# A minibinder for a subtilase-type protease inhibitor

The target is a subtilase-type protease inhibitor from Kutzneria, possibly one domain of it.

Target sequence: MLRQLWVASLVLLSAVTVDQQGGVALRADEPQVGSELQLTKVAGAGDTVKRLERVLLCDPVGGDHPYGDAACHDLSVASSDFDHLPGDPNGVCATGSRHYDPVTVSATGIWEGTPITFEKTYDNPCKLRLHTGPVFEF

Starting binder: MLSRRERQRRRLRRLRRILRRVRRNPAGYSRAEMEALQAEFPAAPGAGKLAWSLRRIYRARFEQ

This is the structural model for those sequences.
């Protein structure tokens, strides 16, 4: 009967060389792509039109938007679909705020690397707030 | 002297406490008090969700 003996001649050539991982350079080169949007709101009628502008940065949150964290969150939930923003679903429009008082909003820029263009006119500021929540609340 | 990040963390904790107190008893705050509290939030980077929450309480009470 032939028996095979395992000779454990494991010459572990432990080249105790410190593995240098170049992960720092790779992480430094990774895109820090966030989102950057120019938001505008034009309100009023006749000779008293008012134009307001805000820059919104997301991931990380920045710019001069007063509710930037909330705006970025709602845009992320809607995947930048301004027509399907969460809005303010429990909001109420008082009778004095339901008349026709048009407000036009726009957004242009980059959302997660994708160009975005949006423009819409709402019948009044209250409808704007119900549909868009914090995004154009400036 | 506190670092910028430490000042921001302390500010955010303060704003969270303010919002919690207002949520527990919204009627305990006057219009003027609520407006003063809202003014503290626009200057706080990273506080936008807290600021928005306080704004909604204000509107529900004073801008129906």

All structures and binding outcomes here were computed by a model, and none was measured.

## The binder's third helix

The first mutant changed W to F at position 52, where tryptophan lay against the target's Y67, A70, G133, P134 and E137. It was predicted to underperform the incumbent, at this point the starting binder. The model could not place it reliably, so the contacts offered no explanation.

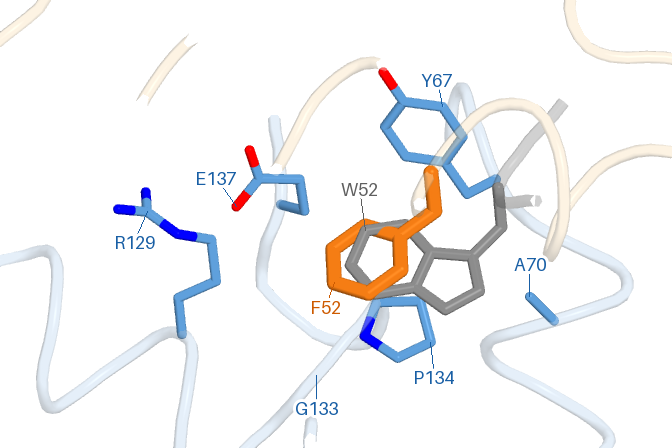
W to F at position 52 near target Y67, P134 and E137, with the old side chain gray, the new one orange and target residues blue. These views use one predicted model apiece and draw its polar contacts as dashes; some don't hold up in repeat predictions, and the text doesn't count them.

Next came G to W at position 48, whose backbone hydrogen-bonded to target D69. This made the binder less sticky in the prediction and left its placement uncertain. Glycine lets a backbone approach closely, and a bulky ring probably obstructed that approach.

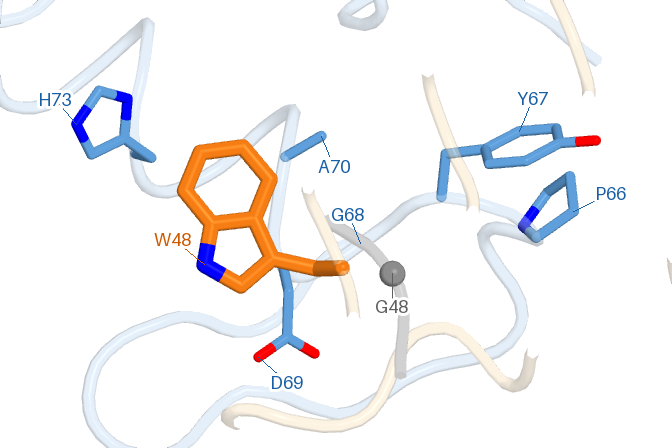
G to W at position 48, with target D69, A70 and H73.

K to R at position 49 replaced a lysine resting on target D69, A70 and H73. The bottom line was improved predicted binding, and this mutant became the incumbent. Arginine packed on A70, hydrogen-bonded to its backbone and formed a salt bridge with target D74. Its longer reach and extra hydrogen-bond donors probably made this possible. The binder also shifted: its W52 left A70, its W52 and R56 settled against target D88, and its R55 lost a salt bridge to target E137.

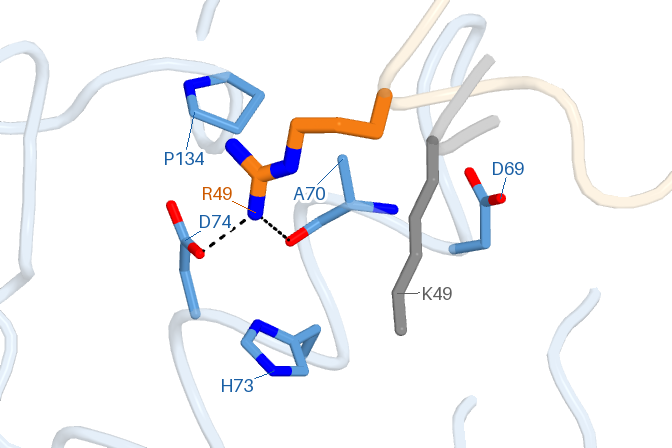
K to R at position 49, with target A70, H73 and D74.

R to K at position 55 altered a residue that now only grazed target Y67 and E137. The modelled association was disfavored relative to the incumbent. Lysine made equally faint contact, so any cause was probably indirect: the binder's R49 traded its hydrogen bond to target A70 for one to D69, and its W52 left target D88.

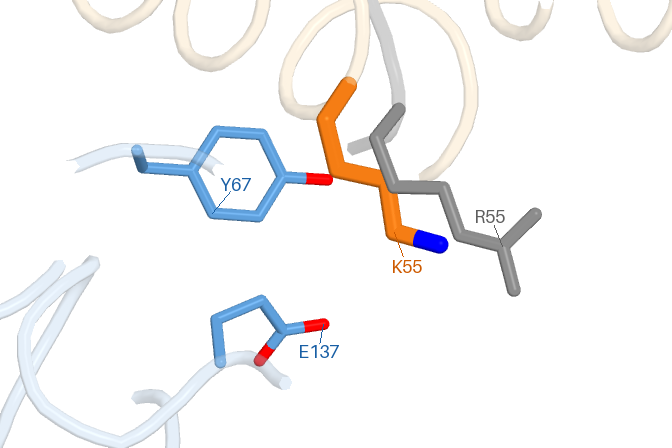
R to K at position 55, with target Y67 and E137.

## The second helix and the following loop

P to I at position 42 changed a second-helix residue with no lasting target contact. With isoleucine in place, predicted binding stayed about level, and the incumbent was kept. The new side chain packed on target P66 and Y67, and the binder's R55 regained its salt bridge to E137. However, the binder's R49 lost its bonds to target A70 and D74, which may have cancelled those gains.

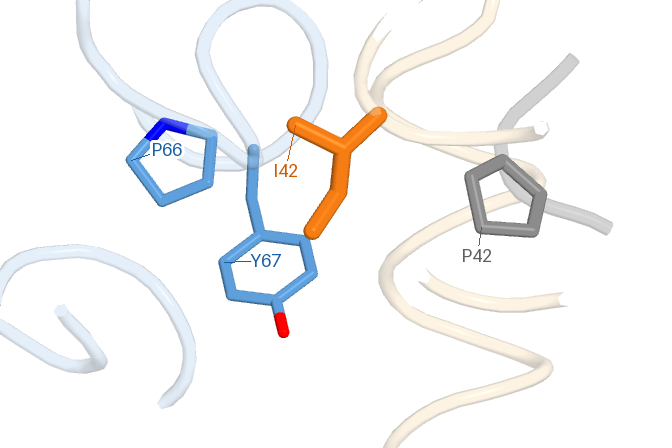
P to I at position 42, with target P66 and Y67.

A to L at position 47 enlarged a loop residue that brushed target D69. With this change, predicted binding weakened sharply, and no dependable complex emerged. The loop may have had little room for leucine so near the target.

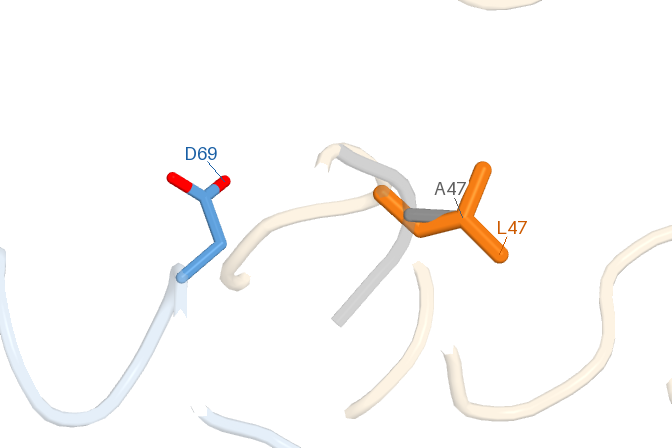
A to L at position 47, with target D69.

The next mutant combined G to I at position 46, G to P at position 48 and R to W at position 56. The glycines had respectively skimmed and hydrogen-bonded to target D69, while the arginine lay against target D88 in a salt bridge. The mutant was predicted to underperform the incumbent badly and had no settled position. Proline lacks a backbone NH and tryptophan cannot form a salt bridge, but the responsible change could not be identified.

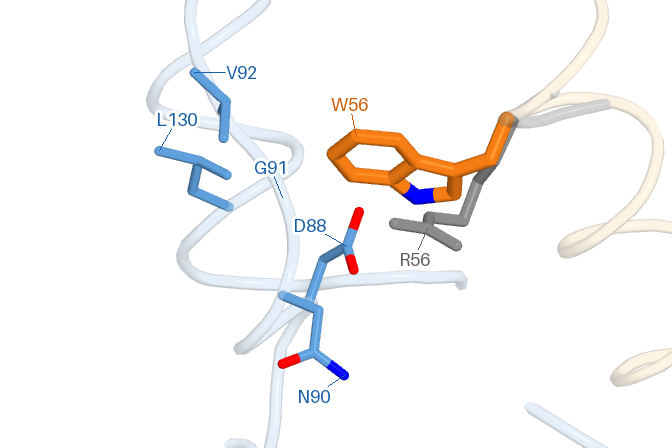
R to W at position 56, overlaid on the incumbent's pose, with target D88, N90 and L130.

Another combined G to A at position 46, G to D at position 48 and Q to N at position 64. Both glycines bordered target D69, and the terminal glutamine lightly touched target A94 and S97. Together the changes made the modelled binder far less sticky, with no trustworthy placement. Putting aspartate beside the negative D69 was one plausible cause among the three.

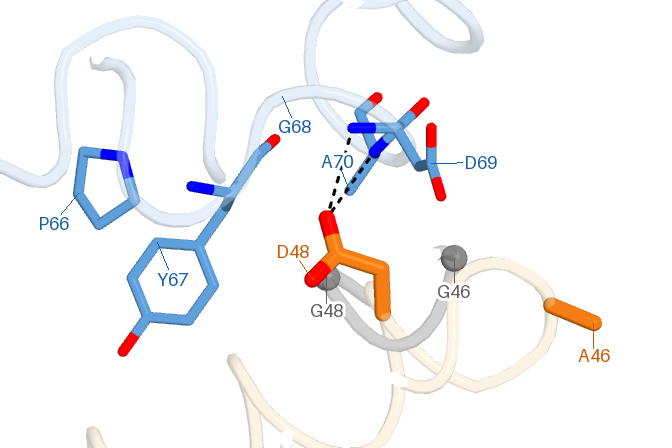
G to D at position 48 and G to A at position 46, with target Y67, G68 and D69.

## Position 52 and its neighbors

L to F at position 37 came with R to L at position 49 and W to Y at position 52. The leucine had no regular target contact, the arginine held target A70 and D74, and the tryptophan covered target Y67, D88, G133, P134 and E137. The net result was much poorer predicted binding, and the model could not position the binder. Leucine could not reproduce arginine's polar bonds, although that loss was not tested separately.

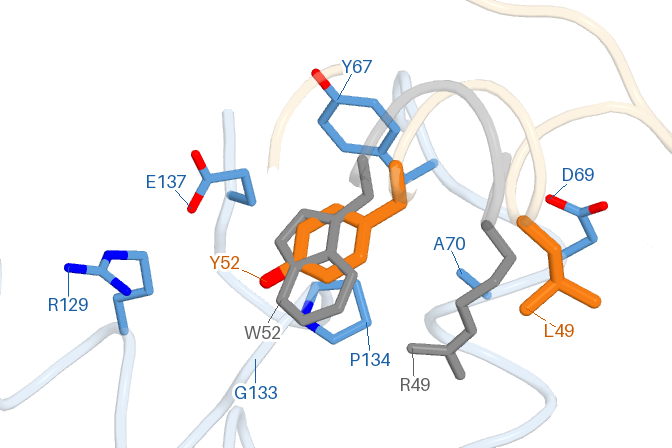
W to Y at position 52 and R to L at position 49, with target Y67, A70 and P134.

W to Y at position 52 was then tried alone, against the same target patch. Its computed association was less favorable than the incumbent's. Tyrosine kept most of the packing and hydrogen-bonded to the backbone of target G133, but lost D88. Elsewhere, the binder's A43, R49 and R55 gained contacts. These additions did not explain the decline, though burying a hydroxyl can cost more than its hydrogen bond repays.

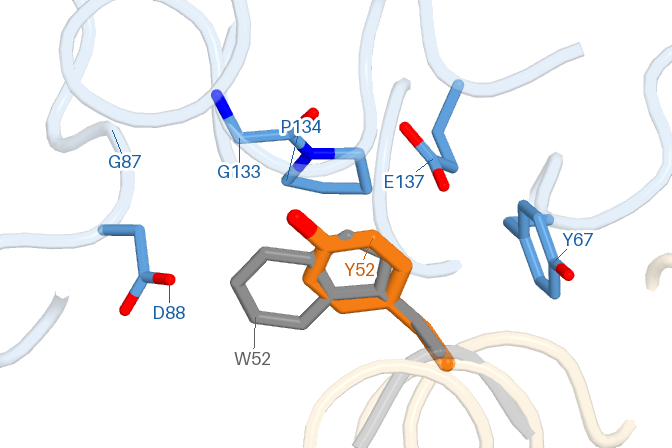
W to Y at position 52, with target Y67, D88 and G133.

The next mutant carried W to I at position 52, R to E at position 59 and Q to F at position 64. Besides the tryptophan's patch and the glutamine's slight contacts, this involved an arginine that paired with target E137 and lay against the like-charged target R129. With all three in place, predicted binding fell steeply, and the binder's location was unclear. Losing the aromatic ring or placing a negative charge near E137 could each have contributed.

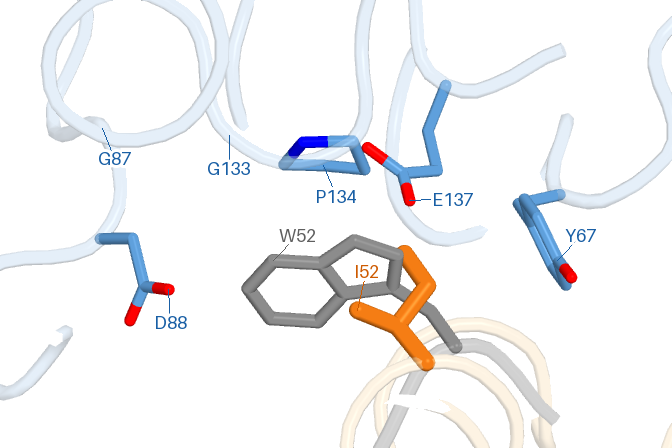
W to I at position 52, with target Y67, P134 and E137.

## The start of the third helix

A to L at position 47 was joined by G to V at position 48 and A to K at position 51. The first two residues had adjoined target D69, and the third had packed on target Y67. With these changes, modelled binding weakened greatly. The binder shifted: V48 lay against target D69, A70 and H73 without glycine's hydrogen bond, while L47 and K51 made no stable contact. The binder's R49 left target A70 for G87, and its R56 approached the positive target R129. The larger side chains probably displaced the helix collectively.

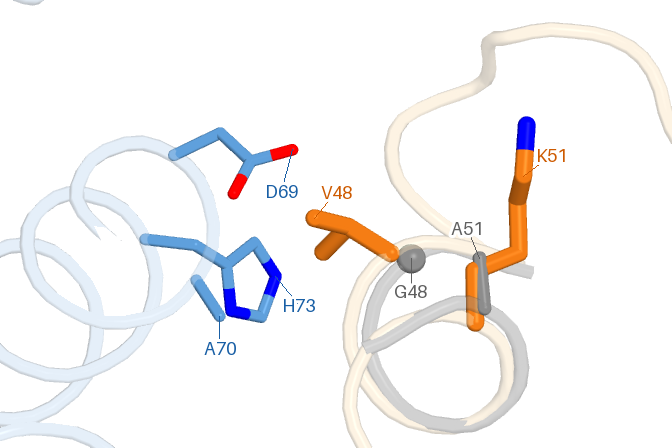
G to V at position 48 and A to K at position 51, with the old binder overlaid on the new pose beside target D69, A70 and H73.

G to D at position 48 was next made alone, at the backbone contact with target D69. This mutant was expected to underperform the incumbent by a wide margin and could not be placed with confidence. The single change was thus enough for a large loss, probably through both crowding and charge repulsion.

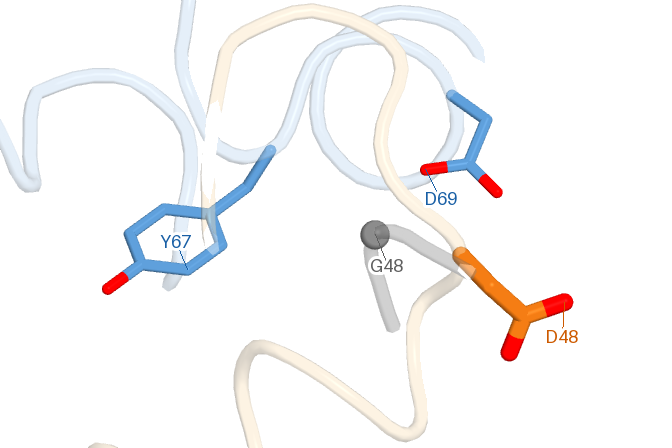
G to D at position 48, overlaid on the incumbent's pose, with target Y67 and D69.

## Across both interface helices

One mutant united P to I at position 42, W to F at position 52 and R to K at position 55. The proline had made no consistent contact, the tryptophan had covered the patch around target P134, and the arginine had grazed target Y67 and E137. The combination made the binder far stickier in the prediction, and it became the incumbent. I42 packed on target P66, F52 kept all of tryptophan's partners, and K55 remained peripheral. The binder's R56 stopped packing on target D88 but kept their salt bridge.

These modest differences did not explain so large a gain. Singly, the isoleucine had been neutral and the other two unfavorable, though phenylalanine was tried before R49 was introduced. The effects apparently depended on context, and no single change earned the credit.

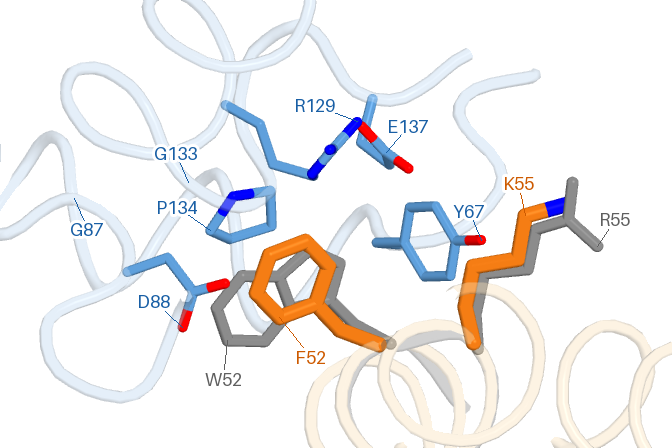
W to F at position 52 and R to K at position 55, with target Y67, P134 and E137.

A to T at position 51, F to Y at position 52 and R to W at position 59 followed. These residues had contacted target Y67, the P134 patch, and R129 with E137, respectively. The verdict was much poorer predicted binding. T51 still touched Y67, Y52 again exchanged D88 for a hydrogen bond to G133, and W59 kept the packing without the salt bridge. The binder's I42 left target P66, and its R49 lost its bonds to target A70 and D74. Losing two salt bridges may have outweighed the new contacts.

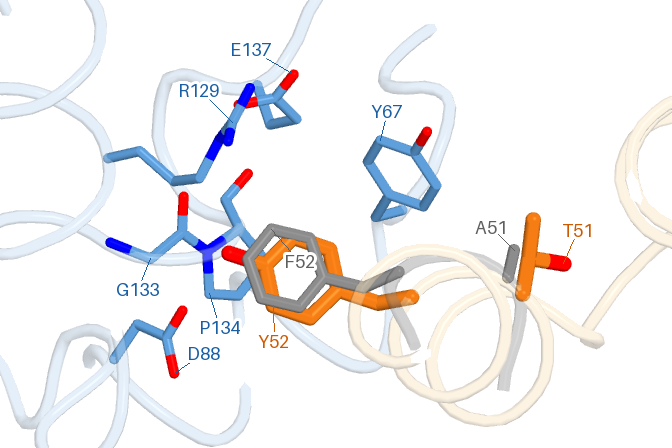
F to Y at position 52 and A to T at position 51, with target Y67, G133 and P134.

The next mutant had A to L at position 47, F to V at position 52 and R to Y at position 59, altering contacts with target D69, the P134 patch and E137. Its predicted association was strongly disfavored relative to the incumbent, and no reliable arrangement was found. Leucine had already been costly alone, and the smaller valine and uncharged tyrosine may have added to that.

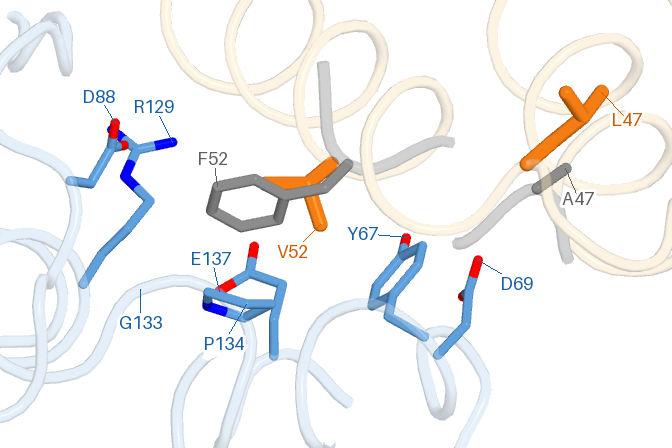
F to V at position 52 and A to L at position 47, with target Y67, D69 and P134.

Q to K at position 38 was combined with R to K at position 49 and R to Y at position 59. The glutamine had hydrogen-bonded to target Y67, R49 had held target A70 and D74, and R59 had paired with target E137. With these in place, computed binding dropped sharply, leaving the complex undefined. Three polar anchors changed together, so their shares could not be separated.

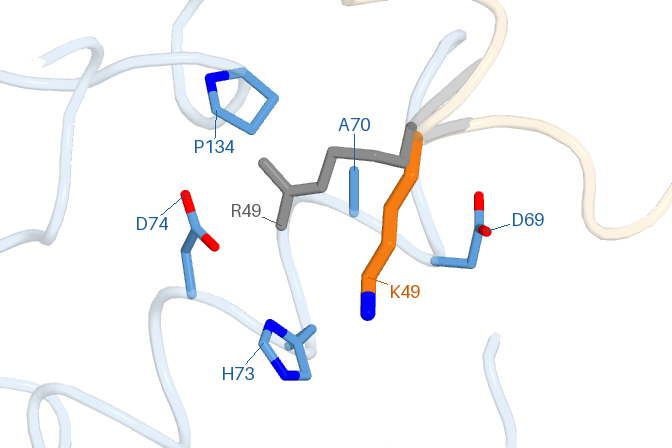
R to K at position 49, with target A70, H73 and D74.

## What this target wants

The best design carried I42, R49, F52 and K55. It was predicted to bind far better than the start, with a confidently modelled interface.

Final binder: MLSRRERQRRRLRRLRRILRRVRRNPAGYSRAEMEALQAEFIAAPGAGRLAFSLKRIYRARFEQ

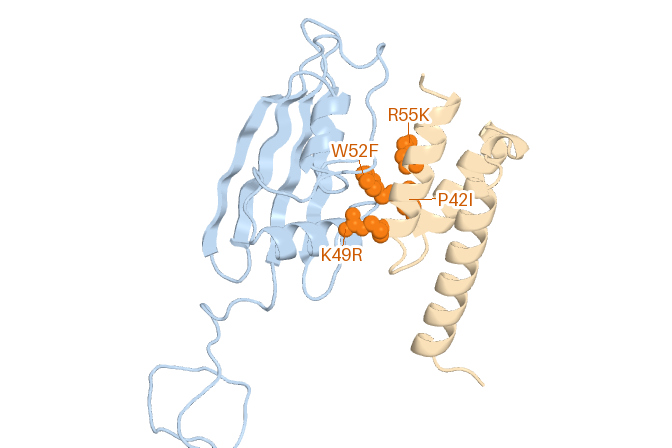
The final complex, with the target pale blue, the binder pale orange and the side chains that differ from the start as orange spheres.

The predictions favored a binder whose third helix approached the target closely, with glycine at position 48 bonding to target D69 and arginine at 49 reaching target A70 and D74. Position 52 suited an aromatic ring against target Y67, D88, G133, P134 and E137, with phenylalanine favored only alongside I42 and K55 on the R49 background. The best model also kept the binder's R56 and R59 paired with target D88 and E137, its A51 and Q38 against target Y67, and its I42 on target P66. Support for keeping R56, R59, A51 and Q38 came only from contacts and combined changes.

The predictions argued against bulk at binder positions 47 and 48, negative charge beside target D69, and tyrosine at binder position 52. Less certainly, they disfavored non-aromatic side chains at 52 and removing the positive charges that faced the target's acidic residues.